# A minibinder for a Bacillales isochorismatase family protein

The target is an isochorismatase family protein from Bacillales, possibly a single domain of it: MNIALLIVDMQMDFLQDRPVATASAYINHTAQILRSGGHQVIHIQDVEEAGTISPERLEFIPEIQVEKDDLVVKKTFSNAFWRTDLEQILLDRQIGLVVIAGFDAGNCVLFTYNGAIERGFKAAILQNGILSAKEDLIALTYRDRHVISYPVIEFMVQS

The starting design is a 93-residue minibinder: MEVRKRENFGGTVTVIILSDDDDDDDDDDLYIFLEVDDDLLFVFIEDKNDDVFMLTFDADDLDEEELEQLEEVFNSNGFDFEDVEPVILELVQ

Predicted complex (target, then binder):
């Protein structure tokens, strides 16, 4: 089964004043497992404010590792599938499971998760890989959405 | 039934491997991944067709209705919940 990790909106504008270390480490570890198995890592960059805020604020936070073979998909709506190439990218790679991490669990992560489900992809939230401005939304996301952890992903990649 | 443990950044994922038969190493095994983190029980199942099933329950309030729902998931996939139930109950107590 081919897996894609979507790392949503891990950007300076959203996260520079928030604790990011634990979630970023979990995301980076999961991404490396997937890269080593020939699976896809995709960074989602919100560029709605391009031209309005400084370019540095659109950059990914330094805690997130971006590798040369990763893809970057730019979006201007909460749903990373909406008016982007993301669906076609996933279809072209025959992705069977979409794993979603990043910020915000109650907004772009939620809309992107639902966007994947509505398009017929299997989707899961990365346990320990989501952040929110409202901490209660993390546990709520785990109760309401499908969830996967990196030990499970590691098992799937090795088989 | 084989039970293994895997690290998850300070947590522990319990891996259950159910074999239909006496350990032919073919693709007919069922893999079940269980973790209790905070008040939540995470259940991930990969069946012999590489289909995946993902469930989340309240670990503190795993009542008989939820156990019946979980049992239905196992039975509909052709597996005996009684083999796994003691492992789940130990994790959530």

The site combines helices and loops. On the target, a helical stretch carrying Y150, P151, V152, F155 and M156 offers a largely hydrophobic surface, with Y26 and H29 nearby. The site continues across Q127 and the loop around H146 and V147 to Y142 and R143, and also takes in K122 and A124. The binder meets it with five strands and a loop.

The structures and effects on binding described here all come from computation, so treat them as plausible estimates that nobody has measured. Each trial makes one change to the template, meaning the best binder so far.

Trial 1. Consider F44V, in the binder's fourth strand. Relative to the starting design, predicted affinity is raised. F44 lies against the target's I148, V152 and M156, while valine keeps only V152. Meanwhile, binder V52 trades its packing against target K122 for a backbone hydrogen bond to it, and reaches target M156. Removing the ring may let the neighboring strand settle more favorably. This variant becomes the template.

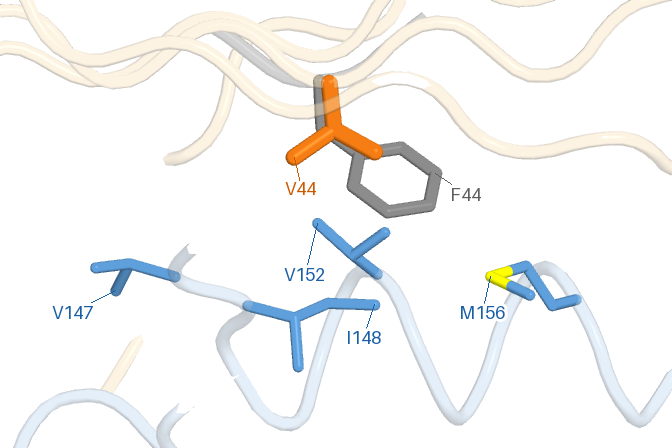
F44V beside target V147, I148, V152 and M156, with the old side chain gray, the new one orange and target residues blue. Dashes in these pictures mark polar contacts in a single prediction; some don't hold up in repeat predictions, and the text doesn't count them.

Trial 2. Modelled engagement of the target by the E46W variant intensifies. Farther along the fourth strand, the glutamate touches only target M156, whereas tryptophan spreads across F155, M156 and S159. A broad aromatic ring plausibly suits this greasy surface better than a charged group does. Binder D50 also gains a hydrogen bond to the backbone of target M1. The template now carries both F44V and E46W.

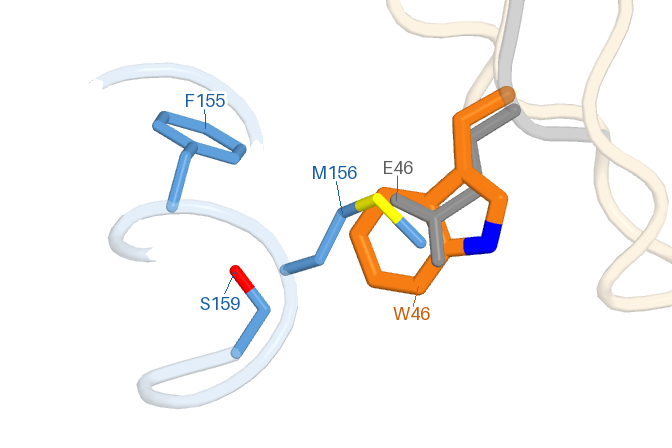
E46W with target F155, M156 and S159.

Trial 3. If the binder is given M54F, it is expected to bind the target about as well as before. In the fifth strand, methionine rests on the target's A124 and H146, and phenylalanine adds L97 and I148. However, binder T56 loses both its packing and its hydrogen bond with target Y142. The gain and loss may cancel, and the template keeps methionine.

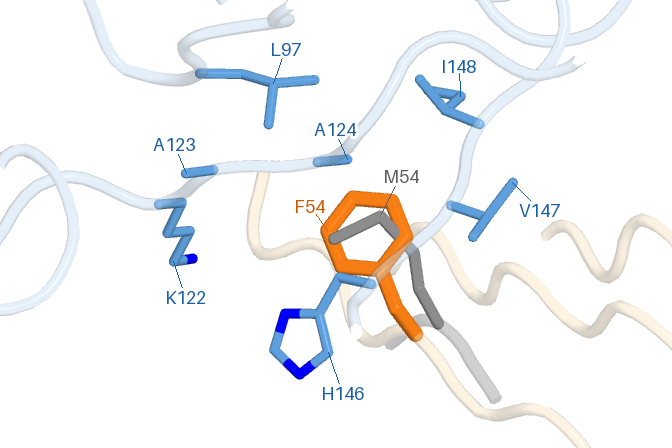
M54F with target residues including L97, A124, H146 and I148.

Trial 4. With E35V, predicted binding goes down sharply. The third-strand glutamate hydrogen bonds to target Q127. Valine cannot do that, and only grazes Q127, S149 and V152. Binder T56 also loses its hydrogen bond to the target's Y142 backbone. New contacts elsewhere, including a salt bridge from binder R6 to target E154, apparently fail to compensate. The template is unchanged.

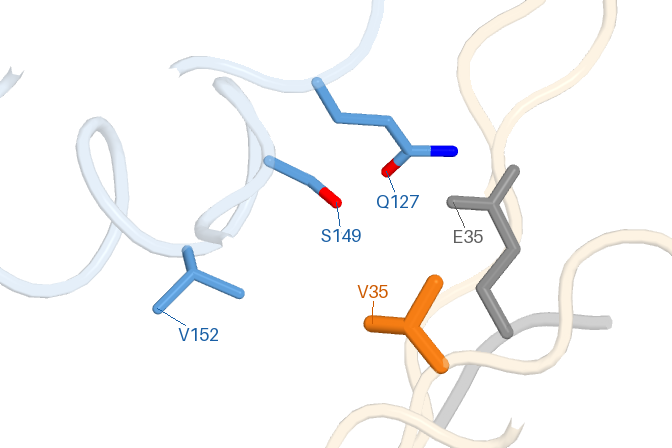
E35V with target Q127, S149 and V152.

Trial 5. If N8D is made, the binder is predicted to bind much worse. In the first strand, asparagine hydrogen bonds to target Y26 and nestles against Y26 and P151. Aspartate instead touches Y150 and brings its negative charge close to the target's E154. Binder E35 also switches its hydrogen bond from target Q127 to S149. The two side chains are nearly the same size, so charge repulsion and the missing hydrogen bond donor are likely causes. Asparagine stays.

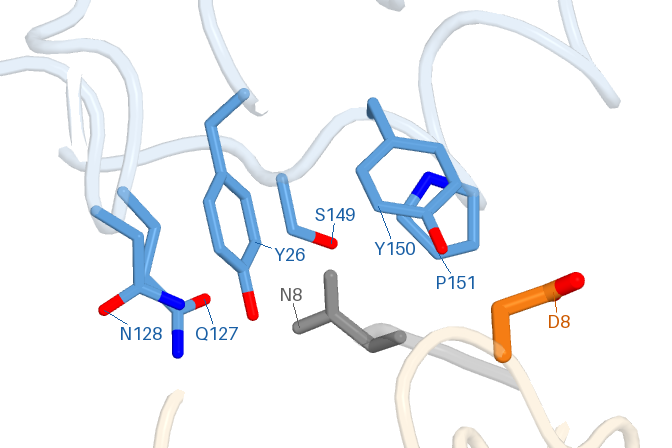
N8D with target residues including Y26, Y150 and P151.

Trial 6. Consider L40K, in the fourth strand. Computed affinity is lowered relative to the template. Leucine lies against the target's Y142 and R143, but lysine hardly reaches R143. The salt bridge between binder D58 and that arginine disappears, as does binder T56's packing against target Y142. A positive charge is probably a poor neighbor for the arginine, and leucine is retained.

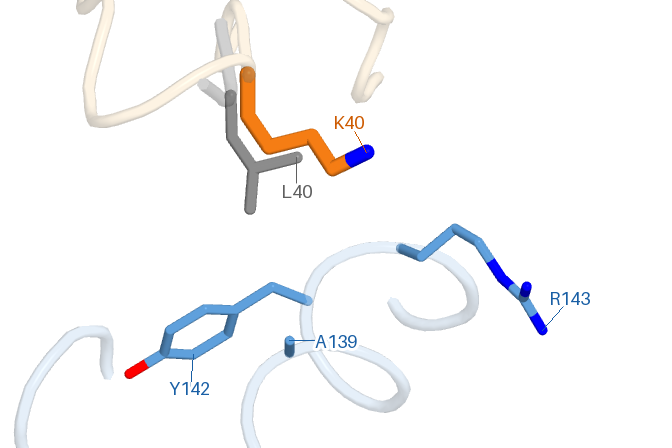
L40K with target A139, Y142 and R143.

Trial 7. For the E35F variant, modelled engagement wanes greatly. Phenylalanine contacts the target's Q127, V147, I148, S149 and V152, but gives up the glutamate's hydrogen bond to Q127. Hydrogen bonds from binder N8 to target Y26 and from binder T56 to target Y142 vanish too. With both a small and a large hydrophobic residue faring badly, position 35 seems to need a polar partner for Q127. The template keeps E35.

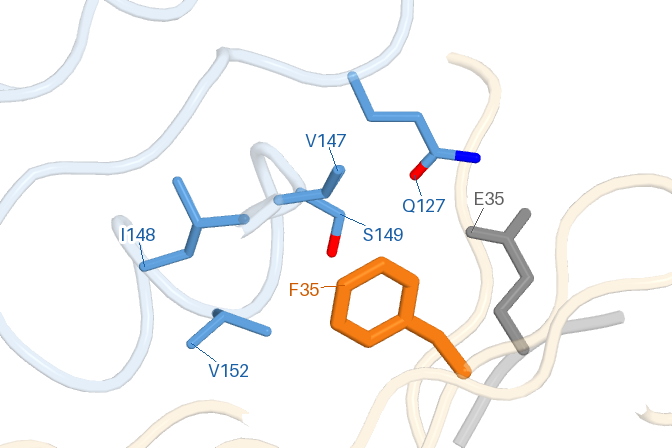
E35F with target Q127, V147, I148, S149 and V152.

Trial 8. Given V52D, the binder is expected to bind less well. This fifth-strand valine touches target M1 and makes a backbone hydrogen bond to target K122. Aspartate might seem a natural match for lysine, yet it only brushes K122, and the backbone bond passes to binder D50. Valine's hydrophobic contact and its preference for strands may both be missed. The change is dropped.

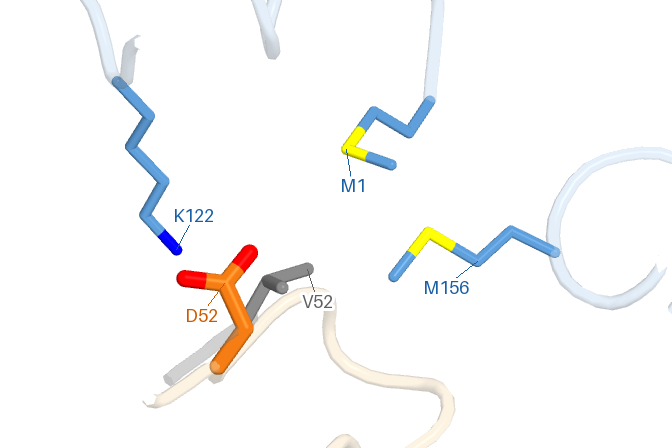
V52D with target M1, K122 and M156.

Trial 9. With D39E, predicted binding goes down. Neither side chain at this binder loop position makes a lasting contact with the target, so local contacts do not explain the result. Farther away, binder N8 lets go of target Y26, and binder E35 moves from target Q127 to S149. The longer side chain may alter the loop and shift the binder's seating. D39 remains.

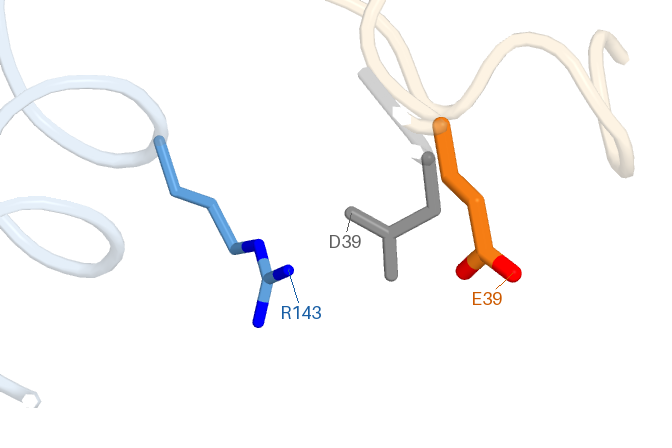
D39E with target R143.

Trial 10. If F42S is made, the model has the binder binding far worse. The fourth-strand phenylalanine spans the target's Q127, Y142 and V147, while serine makes only a glancing contact with Q127. Binder N8 again loses target Y26, and binder E35 trades target Q127 for S149. A small polar group presumably leaves this central spot underfilled, and the template is left alone.

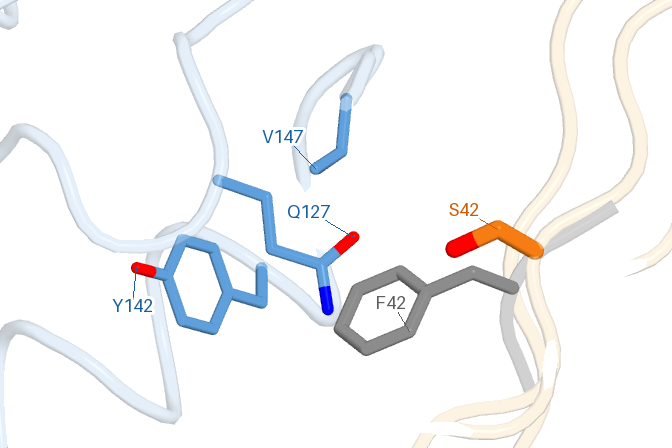
F42S with target Q127, Y142 and V147.

Trial 11. Consider F42L at the same position. Predicted affinity is greatly lowered. Leucine holds on to target V147 but misses Q127 and Y142, and the hydrogen bonds from binder N8 to target Y26 and binder T56 to target Y142 are lost. Taken with serine, this suggests that hydrophobicity alone is insufficient and that the ring's reach and flat shape matter. F42 stays.

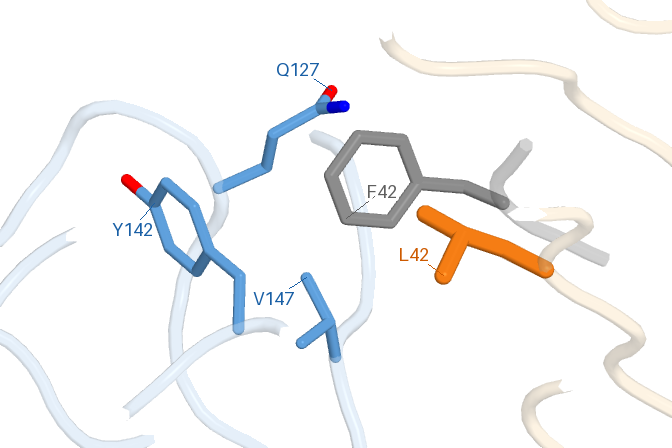
F42L with target Q127, Y142 and V147.

Trial 12. Computed engagement by the T56W variant wanes sharply. In the fifth strand, threonine hydrogen bonds to the backbone of target Y142 and sits against Y142 and R143. Tryptophan bonds to the R143 backbone instead and touches only that residue. Binder N8 and E35 also lose their hydrogen bonds to target Y26 and Q127, respectively, hinting that the bulky ring displaces the binder. Threonine is kept.

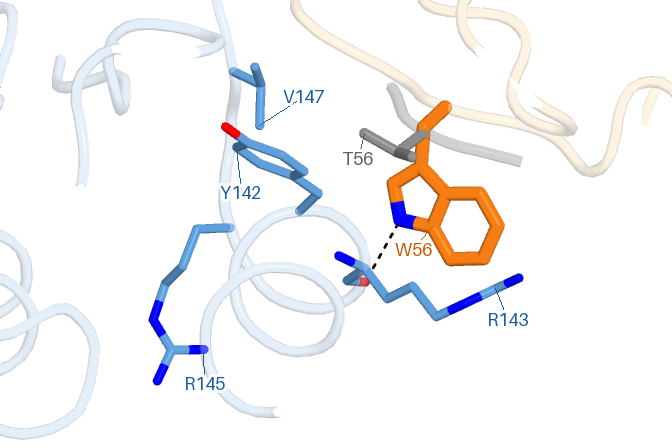
T56W with target Y142, R143, R145 and V147.

Trial 13. If the binder is given M54H, the prediction is weaker binding. Histidine keeps methionine's contact with target H146 and adds a hydrogen bond to the V147 backbone, but loses A124. Binder T56 lets go of target Y142, just as with M54F. Phenylalanine may offset that loss through extra hydrophobic contact, which the more polar histidine does not supply. The template retains M54.

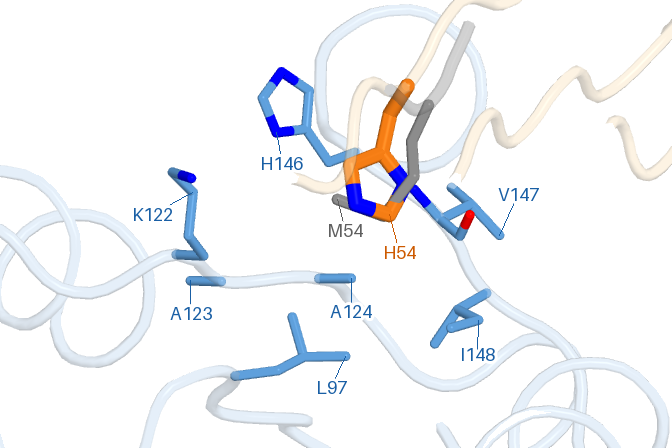
M54H with target residues including A124, H146 and V147.

Trial 14. With F9L, modelled binding goes down steeply. From its binder loop, phenylalanine nestles among the target's A25, Y26, H29 and Y150. Leucine leaves all of them and ends up against target F155, while binder N8 loses target Y26 and P151. The aromatic ring appears to anchor this end of the binder, and it stays in the template.

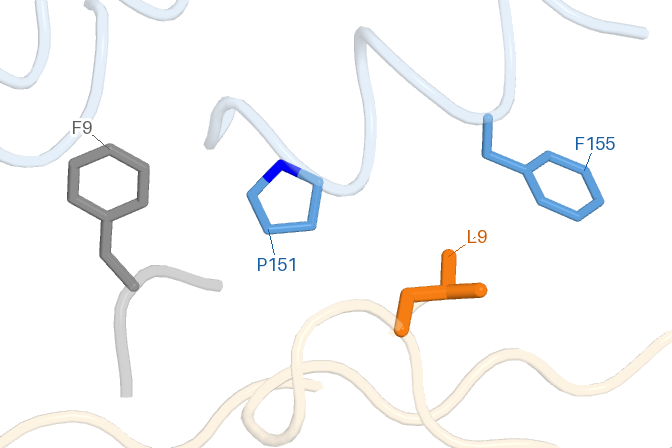
F9L with target P151 and F155, the old binder overlaid on the new pose.

Trial 15. If V13Y is made, the binder is predicted to bind worse. The second-strand valine rests on target P151, whereas tyrosine finds no stable contact. Binder R6 picks up target P151 and E154, but binder N8 loses target Y26 and binder V15 loses target F155. The larger side chain probably cannot fit where valine sits, and the change is not kept.

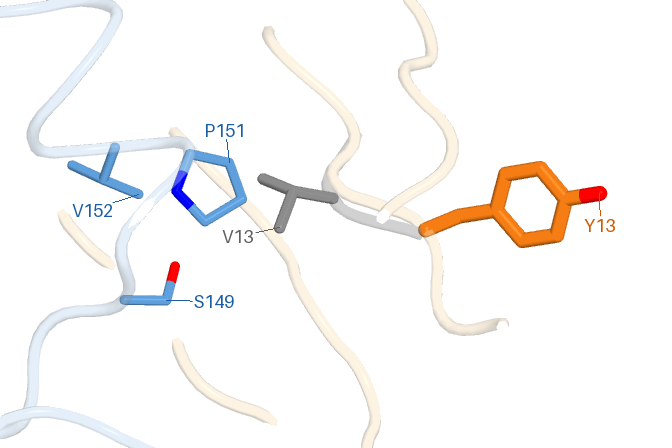
V13Y with target S149, P151 and V152.

The best design overall is the one from trial 2, carrying F44V and E46W. It is predicted to bind far better than the starting design, and its interface is modelled with confidence.

Its sequence is: MEVRKRENFGGTVTVIILSDDDDDDDDDDLYIFLEVDDDLLFVVIWDKNDDVFMLTFDADDLDEEELEQLEEVFNSNGFDFEDVEPVILELVQ

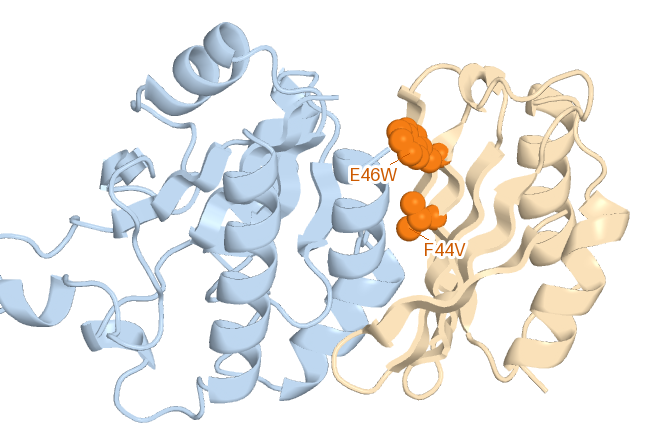
The final complex, with the target pale blue, the binder pale orange and the changed side chains, V44 and W46, as orange spheres.

So what does this target want? The predictions favor aromatic rings at three binder positions: F9 among the target's Y26, H29 and Y150, F42 across its Q127, Y142 and V147, and W46 over its F155 and M156. Compact valines are favored at binder positions 13, 44 and 52, facing target P151, V152 and M1, respectively. Leucine suits binder position 40, beside target Y142 and R143, while either methionine or phenylalanine serves at 54.

The predictions also favor keeping a set of polar links: binder N8 to target Y26, binder E35 to target Q127, and binder T56 to the target's Y142 backbone, with binder D58 pairing with target R143. They argue against like charges near the target's E154 or R143. In the binder, they disfavor hydrophobic residues at 35, leucine in place of F9 or F42, large rings at 13 or 56, aspartate at 52 and histidine at 54. Even D39, with no steady contact of its own, is favored over the very similar glutamate.